Shaping a nanobody against peptidylprolyl isomerase

A histidine sits on a loop at one side of this binding site, offering a ring that can both lie against a side chain and share a hydrogen bond. Around the site are aromatic, aliphatic and charged residues. The target is a peptidylprolyl isomerase from a bony vertebrate, and the binder is a nanobody of 125 residues. None of these binders has been made or tested, so every structure and binding effect is a prediction.

Target sequence: MGVHVETIAPGDGRTFPKRGQTCVVHYTGMLEDGKKFDSSRDRNKPFKFVMGKQEVIRGWEEGVAQMSVGQRAKMTISPDYAYGSTGHPGIIPPNATLIFDVELMKLE

Starting nanobody: QVQLVESGGGSVQAGGSLRLSCVASGDTSNIRIMGWFRQAPGKEREGVAALIRVSGYPYYADSVKGRFTVSLDNAKNTVYLQMNSLKPEDTALYYCAADDSLLFNVLRASRYDYWGQGTQVTVSA

Folding the sequences together gives this model.
Amino acid sequence: MGVHVETIAPGDGRTFPKRGQTCVVHYTGMLEDGKKFDSSRDRNKPFKFVMGKQEVIRGWEEGVAQMSVGQRAKMTISPDYAYGSTGHPGIIPPNATLIFDVELMKLE
Amino acid sequence: QVQLVESGGGSVQAGGSLRLSCVASGDTSNIRIMGWFRQAPGKEREGVAALIRVSGYPYYADSVKGRFTVSLDNAKNTVYLQMNSLKPEDTALYYCAADDSLLFNVLRASRYDYWGQGTQVTVSA
């Protein structure tokens, strides 16, 4: 289990996130049944996080690390790499597999 | 676009209580999480408590669990931090923070986009 990354659109194939760099992404997060629970695109505001600082769930650190700048991908993340048995009460149920449409826009 | 204003800080003796308030204003419709952070002199800013807006579900740092309670009044766009059994090591500048996303460790300061100016809490022995 873990994270599975399927390319939707290719990136540059050369520029990958390094530990300590800020990843600038757009994403849409969905439950396995397709229900959206979060999206930076709905806010018209890219999401930023620092790679290797445990700022995001493990599936994101491992999944986005496999993406090059410009790539858009579908990331399927098992519960143990996401929110586990706790979930996010009221939003993400326990033991949920999550699906993310992620675009790595740039590194800073 | 979002302004956060803290209040309720002050001086208190160890064992006392204080209640902090943070009022959010501006374009708050996208805020998904609100939290409290603190910074003592010479230390890094650290997470204290956070609350998911839609569910009211709270998160706490181990150092304050059982003593502090975070709560939210959605009608007033106000998050509160009730601090009981205060200790001298709780002395710090306390900041309110808010963010539009749920994808991060909610007690990690580096992710929050919106910050207040802070309110001082001083706990004397």

Residues are numbered sequentially along each chain, without an antibody numbering scheme. Each round changes the template, meaning the best design so far, and is judged against it. Changes are always to the binder.

How do N30D, Y57D, L103F and Y114M together change binding to the target? They are predicted to erode it severely. In the template, binder N30 rests on target R43, Y57 rests on target P89, and Y114 grazes target K45. Binder L103 nestles among the target's aromatic Y27, F47, W60 and F100. The variant cannot be placed reliably, so its contacts are unknown and no single change can be blamed.

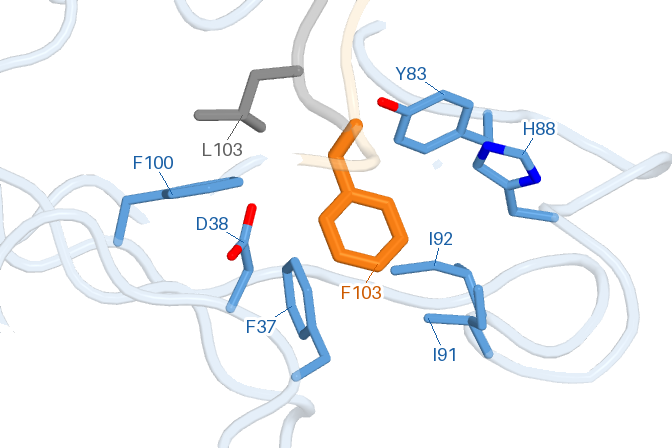
L103F near target F37, Y83, H88 and F100, with the old side chain gray, the new one orange and target residues blue. Dashes in these pictures mark polar contacts in a single prediction; the text counts only contacts that most of the models share.

Is the R111M variant at least as good as the template? Yes, it is predicted to surpass it. The arginine, in CDR3, lies against target F47, K48, F49 and E55 and hydrogen-bonds to the K48 backbone. Methionine keeps only F47 and E55, while binder L102 gains contact with target F37 and D38. Perhaps a flexible, uncharged chain suits the F47 ring and lets the loop settle differently. R111M is carried forward.

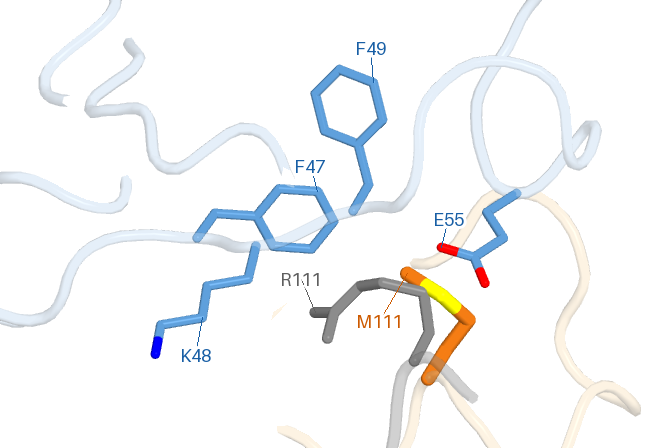
R111M beside target F47, K48, F49 and E55.

Do N30Y, R32Q, I33V and I52L bring about stronger binding? Yes, much stronger binding is predicted. In CDR1, Y30 keeps the contact with target R43 and reaches D42, touching it and hydrogen-bonding to its backbone. Q32 trades a salt bridge with target D38 for a hydrogen bond and gives up the bond to the F37 backbone. L52, like the isoleucine, meets target H88 and I91, and position 33 stays off the target. The tyrosine's wider reach may help, but the credit belongs to the group, and all four changes join the template.

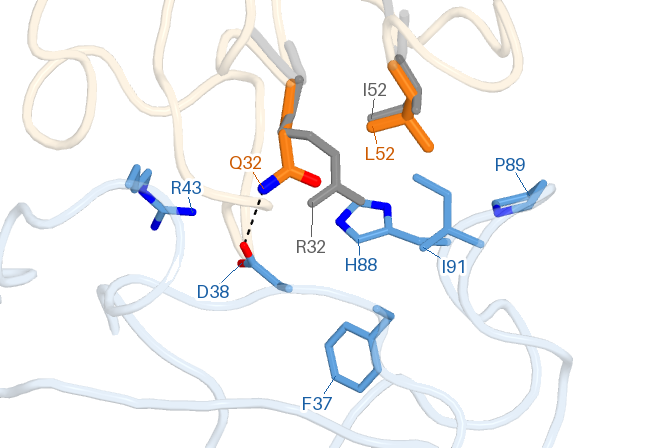
I52L and R32Q with target F37, D38, H88 and I91.

Do I31T, M34L, F104G and V106L make this a better binder? No, the prediction is a far worse one. Binder F104 lies against target V56, I57 and Y83, whereas glycine only brushes E55 and V56. L106 makes fuller contact with target H88, and positions 31 and 34 have no lasting contact before or after. Losing the ring is a plausible cause, though this round cannot separate it from the rest.

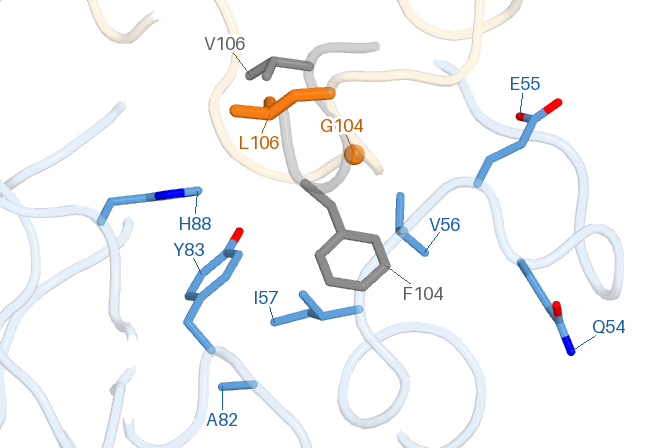
F104G and V106L near target V56, I57, Y83 and H88.

Is binding better after L52P, S55R and F104G, or not? It is predicted to be much worse. The changes replace the leucine against target H88 and I91, the serine bonded to the target's P89 backbone, and the F104 ring. Proline can distort a backbone, and arginine needs far more room than serine, but with no dependable model of this complex these remain guesses.

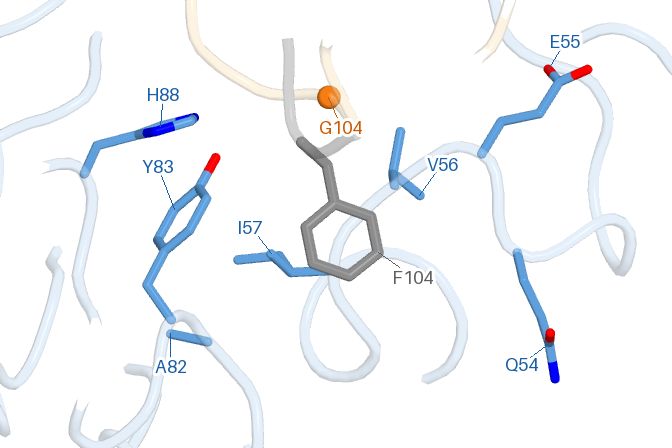
F104G overlaid on the template's pose, near target V56, I57 and Y83.

What do L52V, Y57N and D113Y do to binding? They weaken predicted binding sharply. Smaller side chains replace those against target H88, I91 and P89, and tyrosine cannot reproduce the salt bridge between binder D113 and target K45. Both sides of the site could suffer, but the variant's position is too uncertain to tell.

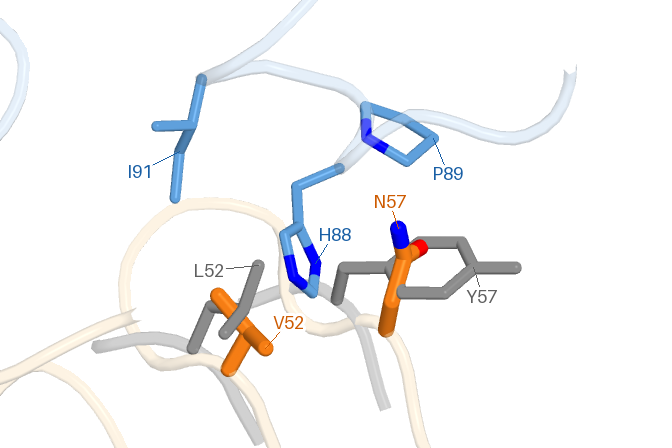
L52V and Y57N beside target H88, P89 and I91.

Does F104G alone match or beat the template? No, it is predicted to fall far short. The ring's contact with target V56, I57 and Y83 gives way to light touches on E55, V56 and Y83. Binder L102 gains backbone hydrogen bonds to target Y83 and H88, which evidently do not compensate. This lone change suggests that the hydrophobic patch needs a substantial side chain to cover it.

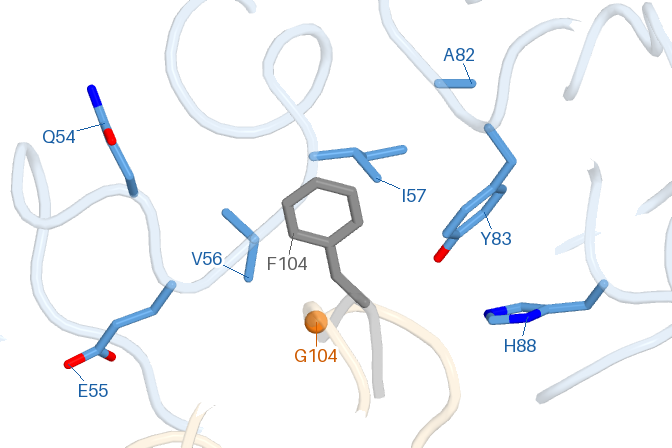
F104G facing target E55, V56, I57 and Y83.

Does stronger binding result from Y59M, D100Y and L102F? No, predicted binding weakens greatly. Binder Y59 both rests on target H88 and hydrogen-bonds to it, while methionine hardly reaches it. Binder Y100 still meets target R43 and K45 but cannot form the salt bridge with K45. F102 touches the same residues as the leucine, yet loses the backbone bond to target D38. Each change gives up a polar interaction, and any of them may contribute.

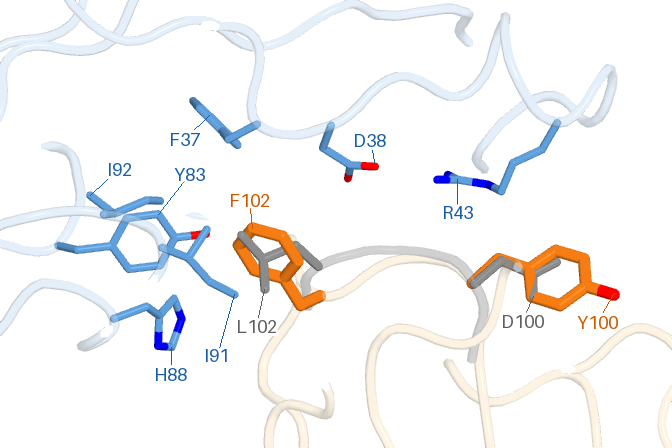
L102F and D100Y among target F37, D38, R43, H88, I91 and I92.

Is the nanobody a better binder with L102A? No, it is predicted to be far worse. The leucine spans target F37, D38, H88, I91 and I92, while alanine is left with just a backbone hydrogen bond to H88. Binder Y30 also loses target D42, and L52 loses target I91. The leucine probably fills a largely nonpolar space and steadies the contacts around it.

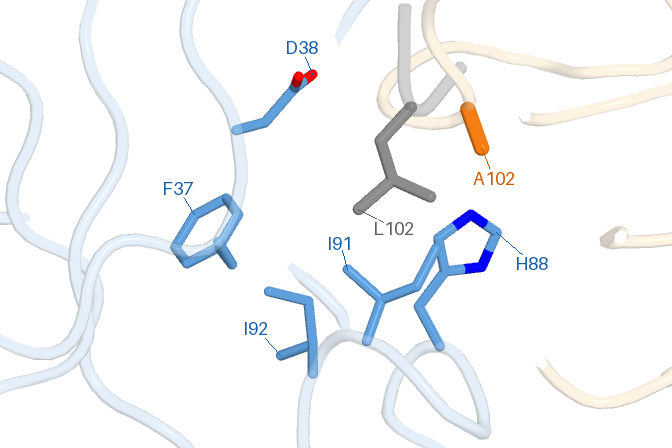
L102A amid target F37, D38, H88, I91 and I92.

After S55T, Y57F and F104V, is binding better or not? Not better, and the predicted loss is large. Binder T55 and F57 keep the earlier contacts with target P89 and G90. V104 touches target F47 instead of V56, I57 and Y83. Valine may be too short to stand in for the ring, which agrees with the glycine result, although it is not tested alone.

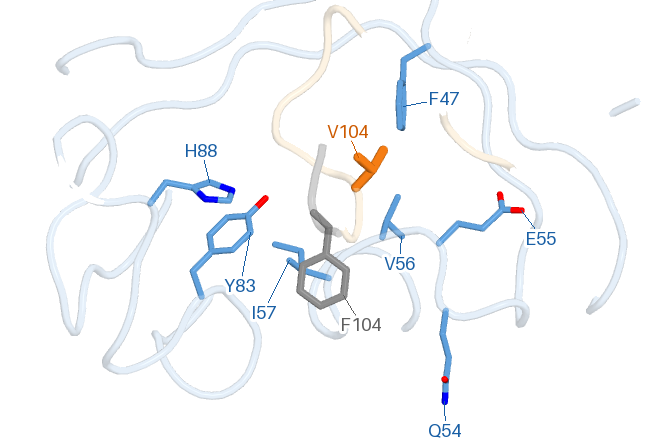
F104V near target F47, V56, I57 and Y83.

How does Y59S affect binding? It lowers predicted binding. The CDR2 tyrosine offers target H88 both a ring and a hydrogen bond, and serine makes no lasting contact at all. A hydroxyl seems of little use here without the length to reach the histidine.

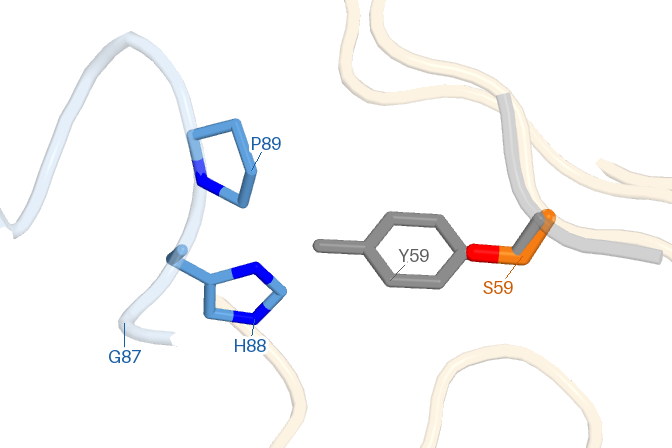
Y59S beside target G87, H88 and P89.

Does S110F clear the bar set by the template? No, it misses by a wide predicted margin. The serine only grazes target E55, whereas phenylalanine lies against it, and binder R108 loses its hydrogen bond to the target's Q54 backbone. A bulky nonpolar ring may be a poor neighbor for a carboxylate, though these contacts hardly explain so large a drop.

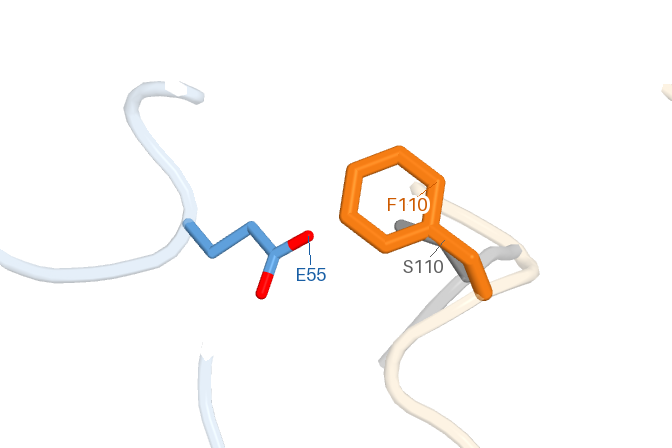
S110F next to target E55.

Do Y57F, S101D, S110N and D113Y strengthen binding? No, they are predicted to weaken it considerably. Binder D101 gains a salt bridge with target R43 and a hydrogen bond to Y27, but brings its negative charge close to target D38. Y113 loses the salt bridge with target K45, and binder Y114 loses its hydrogen bond to that lysine. F57 and N110 keep much the same contacts. Repulsion and the loss at K45 may together outweigh the new pairing.

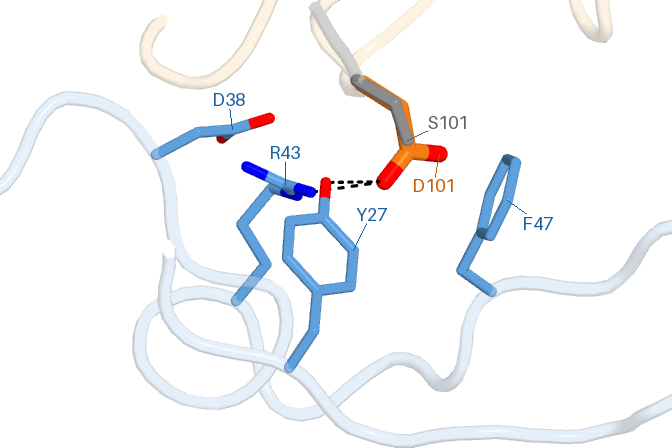
S101D among target Y27, D38, R43 and F47.

Do Y57V, Y59F, F104S and D113L improve this binder? No, they give a much poorer one in the prediction. They remove the ring against target P89, the hydroxyl available to H88, the ring over V56, I57 and Y83, and a charge paired with K45. No trustworthy arrangement emerges for the variant, so their separate costs are unknown.

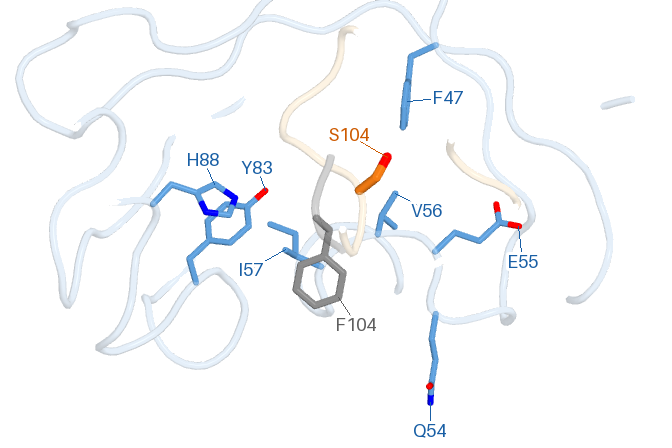
F104S near target V56, I57 and Y83.

Is binding better after Y30F, or not? Not better, as predicted binding is about unchanged. Phenylalanine loses the hydrogen bond to the target's D42 backbone but still lies against D42 and R43. The hydroxyl therefore looks dispensable. The template keeps Y30.

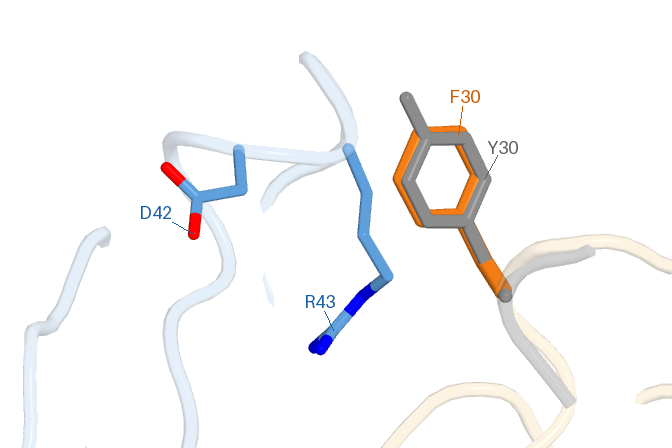
Y30F against target D42 and R43.

How do R53T, S55T and R108L change binding? They boost it, by prediction. Binder position 53 stays off the target. T55 keeps contact with target G90 but loses the bond to the P89 backbone. L108 still meets target E55 but gives up backbone bonds to target K53 and Q54, while binder S110 gains a hydrogen bond to E55. Shedding two positive charges might suit a target with several lysines and arginines, but the contacts offer no clear explanation. All three changes enter the template.

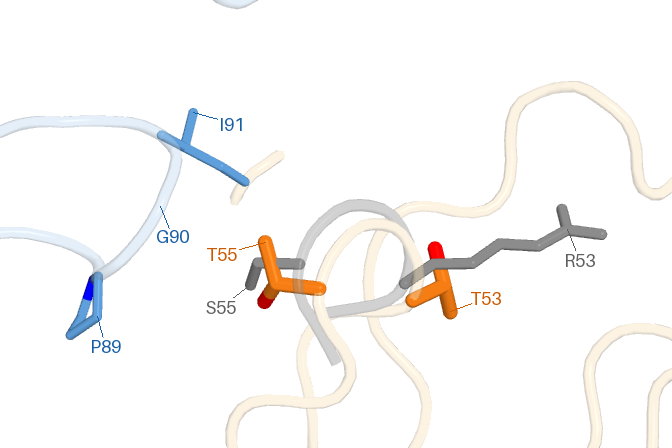
S55T and R53T near target P89, G90 and I91.

Is the V54A variant at least as good as this template? Yes, it is predicted to roughly match it. The valine has no lasting contact, and alanine just grazes target I91, so this CDR2 position appears to contribute little either way. V54 stays.

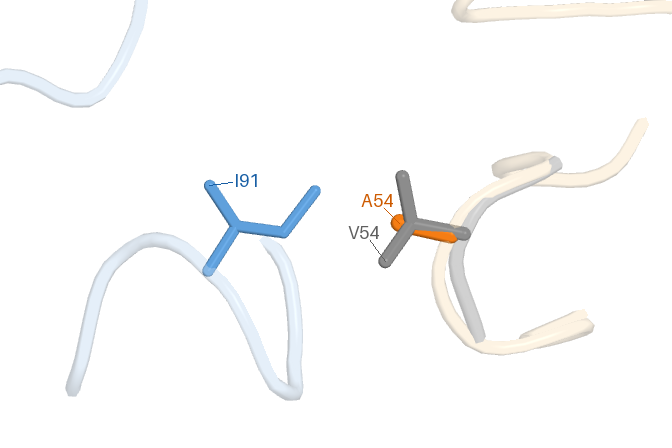
V54A beside target I91.

Do V54A, D100L and F104G bring about stronger binding? No, binding is expected to weaken drastically. Binder A54 now rests on target I91. L100 keeps the contact and backbone bond with target R43 but loses the salt bridge to K45. G104 again leaves the patch of target V56, I57 and Y83 largely uncovered. F104G is costly alone on an earlier template, so the share due to D100L is uncertain.

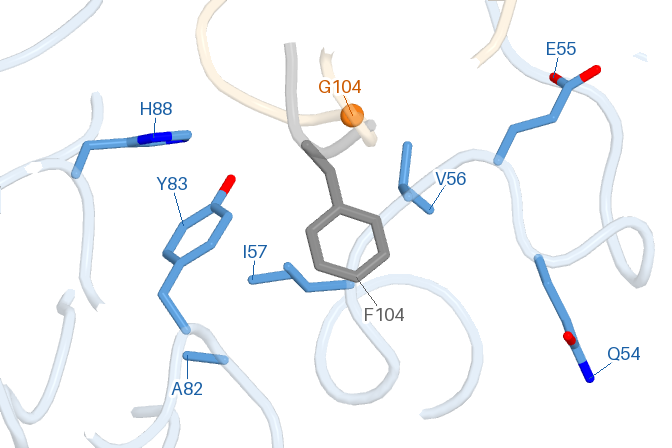
F104G near target E55, V56, I57 and Y83.

The best design overall combines N30Y, R32Q, I33V, I52L, R53T, S55T, R108L and R111M. It is predicted to bind far better than the starting nanobody, and its interface is modelled with confidence.

Final nanobody: QVQLVESGGGSVQAGGSLRLSCVASGDTSYIQVMGWFRQAPGKEREGVAALLTVTGYPYYADSVKGRFTVSLDNAKNTVYLQMNSLKPEDTALYYCAADDSLLFNVLLASMYDYWGQGTQVTVSA

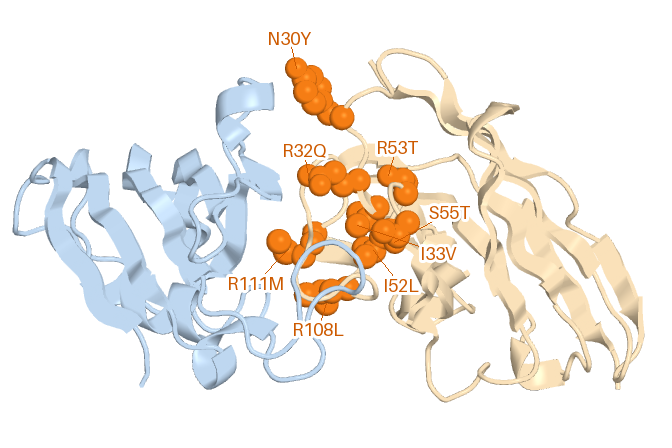
The final complex, with the target pale blue, the binder pale orange and the side chains that differ from the start as orange spheres.

For this target, the predictions favor a hydrophobic anchor in CDR3: leucine at binder position 102 against target F37, H88, I91 and I92, and phenylalanine at 104 over target V56, I57 and Y83. They also favor tyrosine at 59 to meet target H88, and methionine over arginine at 111, beside target F47 and E55. At 30, tyrosine and phenylalanine serve about equally against target D42 and R43.

Other preferences rest on grouped changes and are less certain. These include glutamine at 32 by target D38, leucine at 52 and tyrosine at 57 along the target's H88 loop, leucine at 108 by target E55, and aspartates at 100 and 113 paired with target K45. The predictions argue against shrinking binder positions 59, 102 or 104, against replacing S110 with a bulky ring and, more tentatively, against putting a negative charge at 101 near target D38.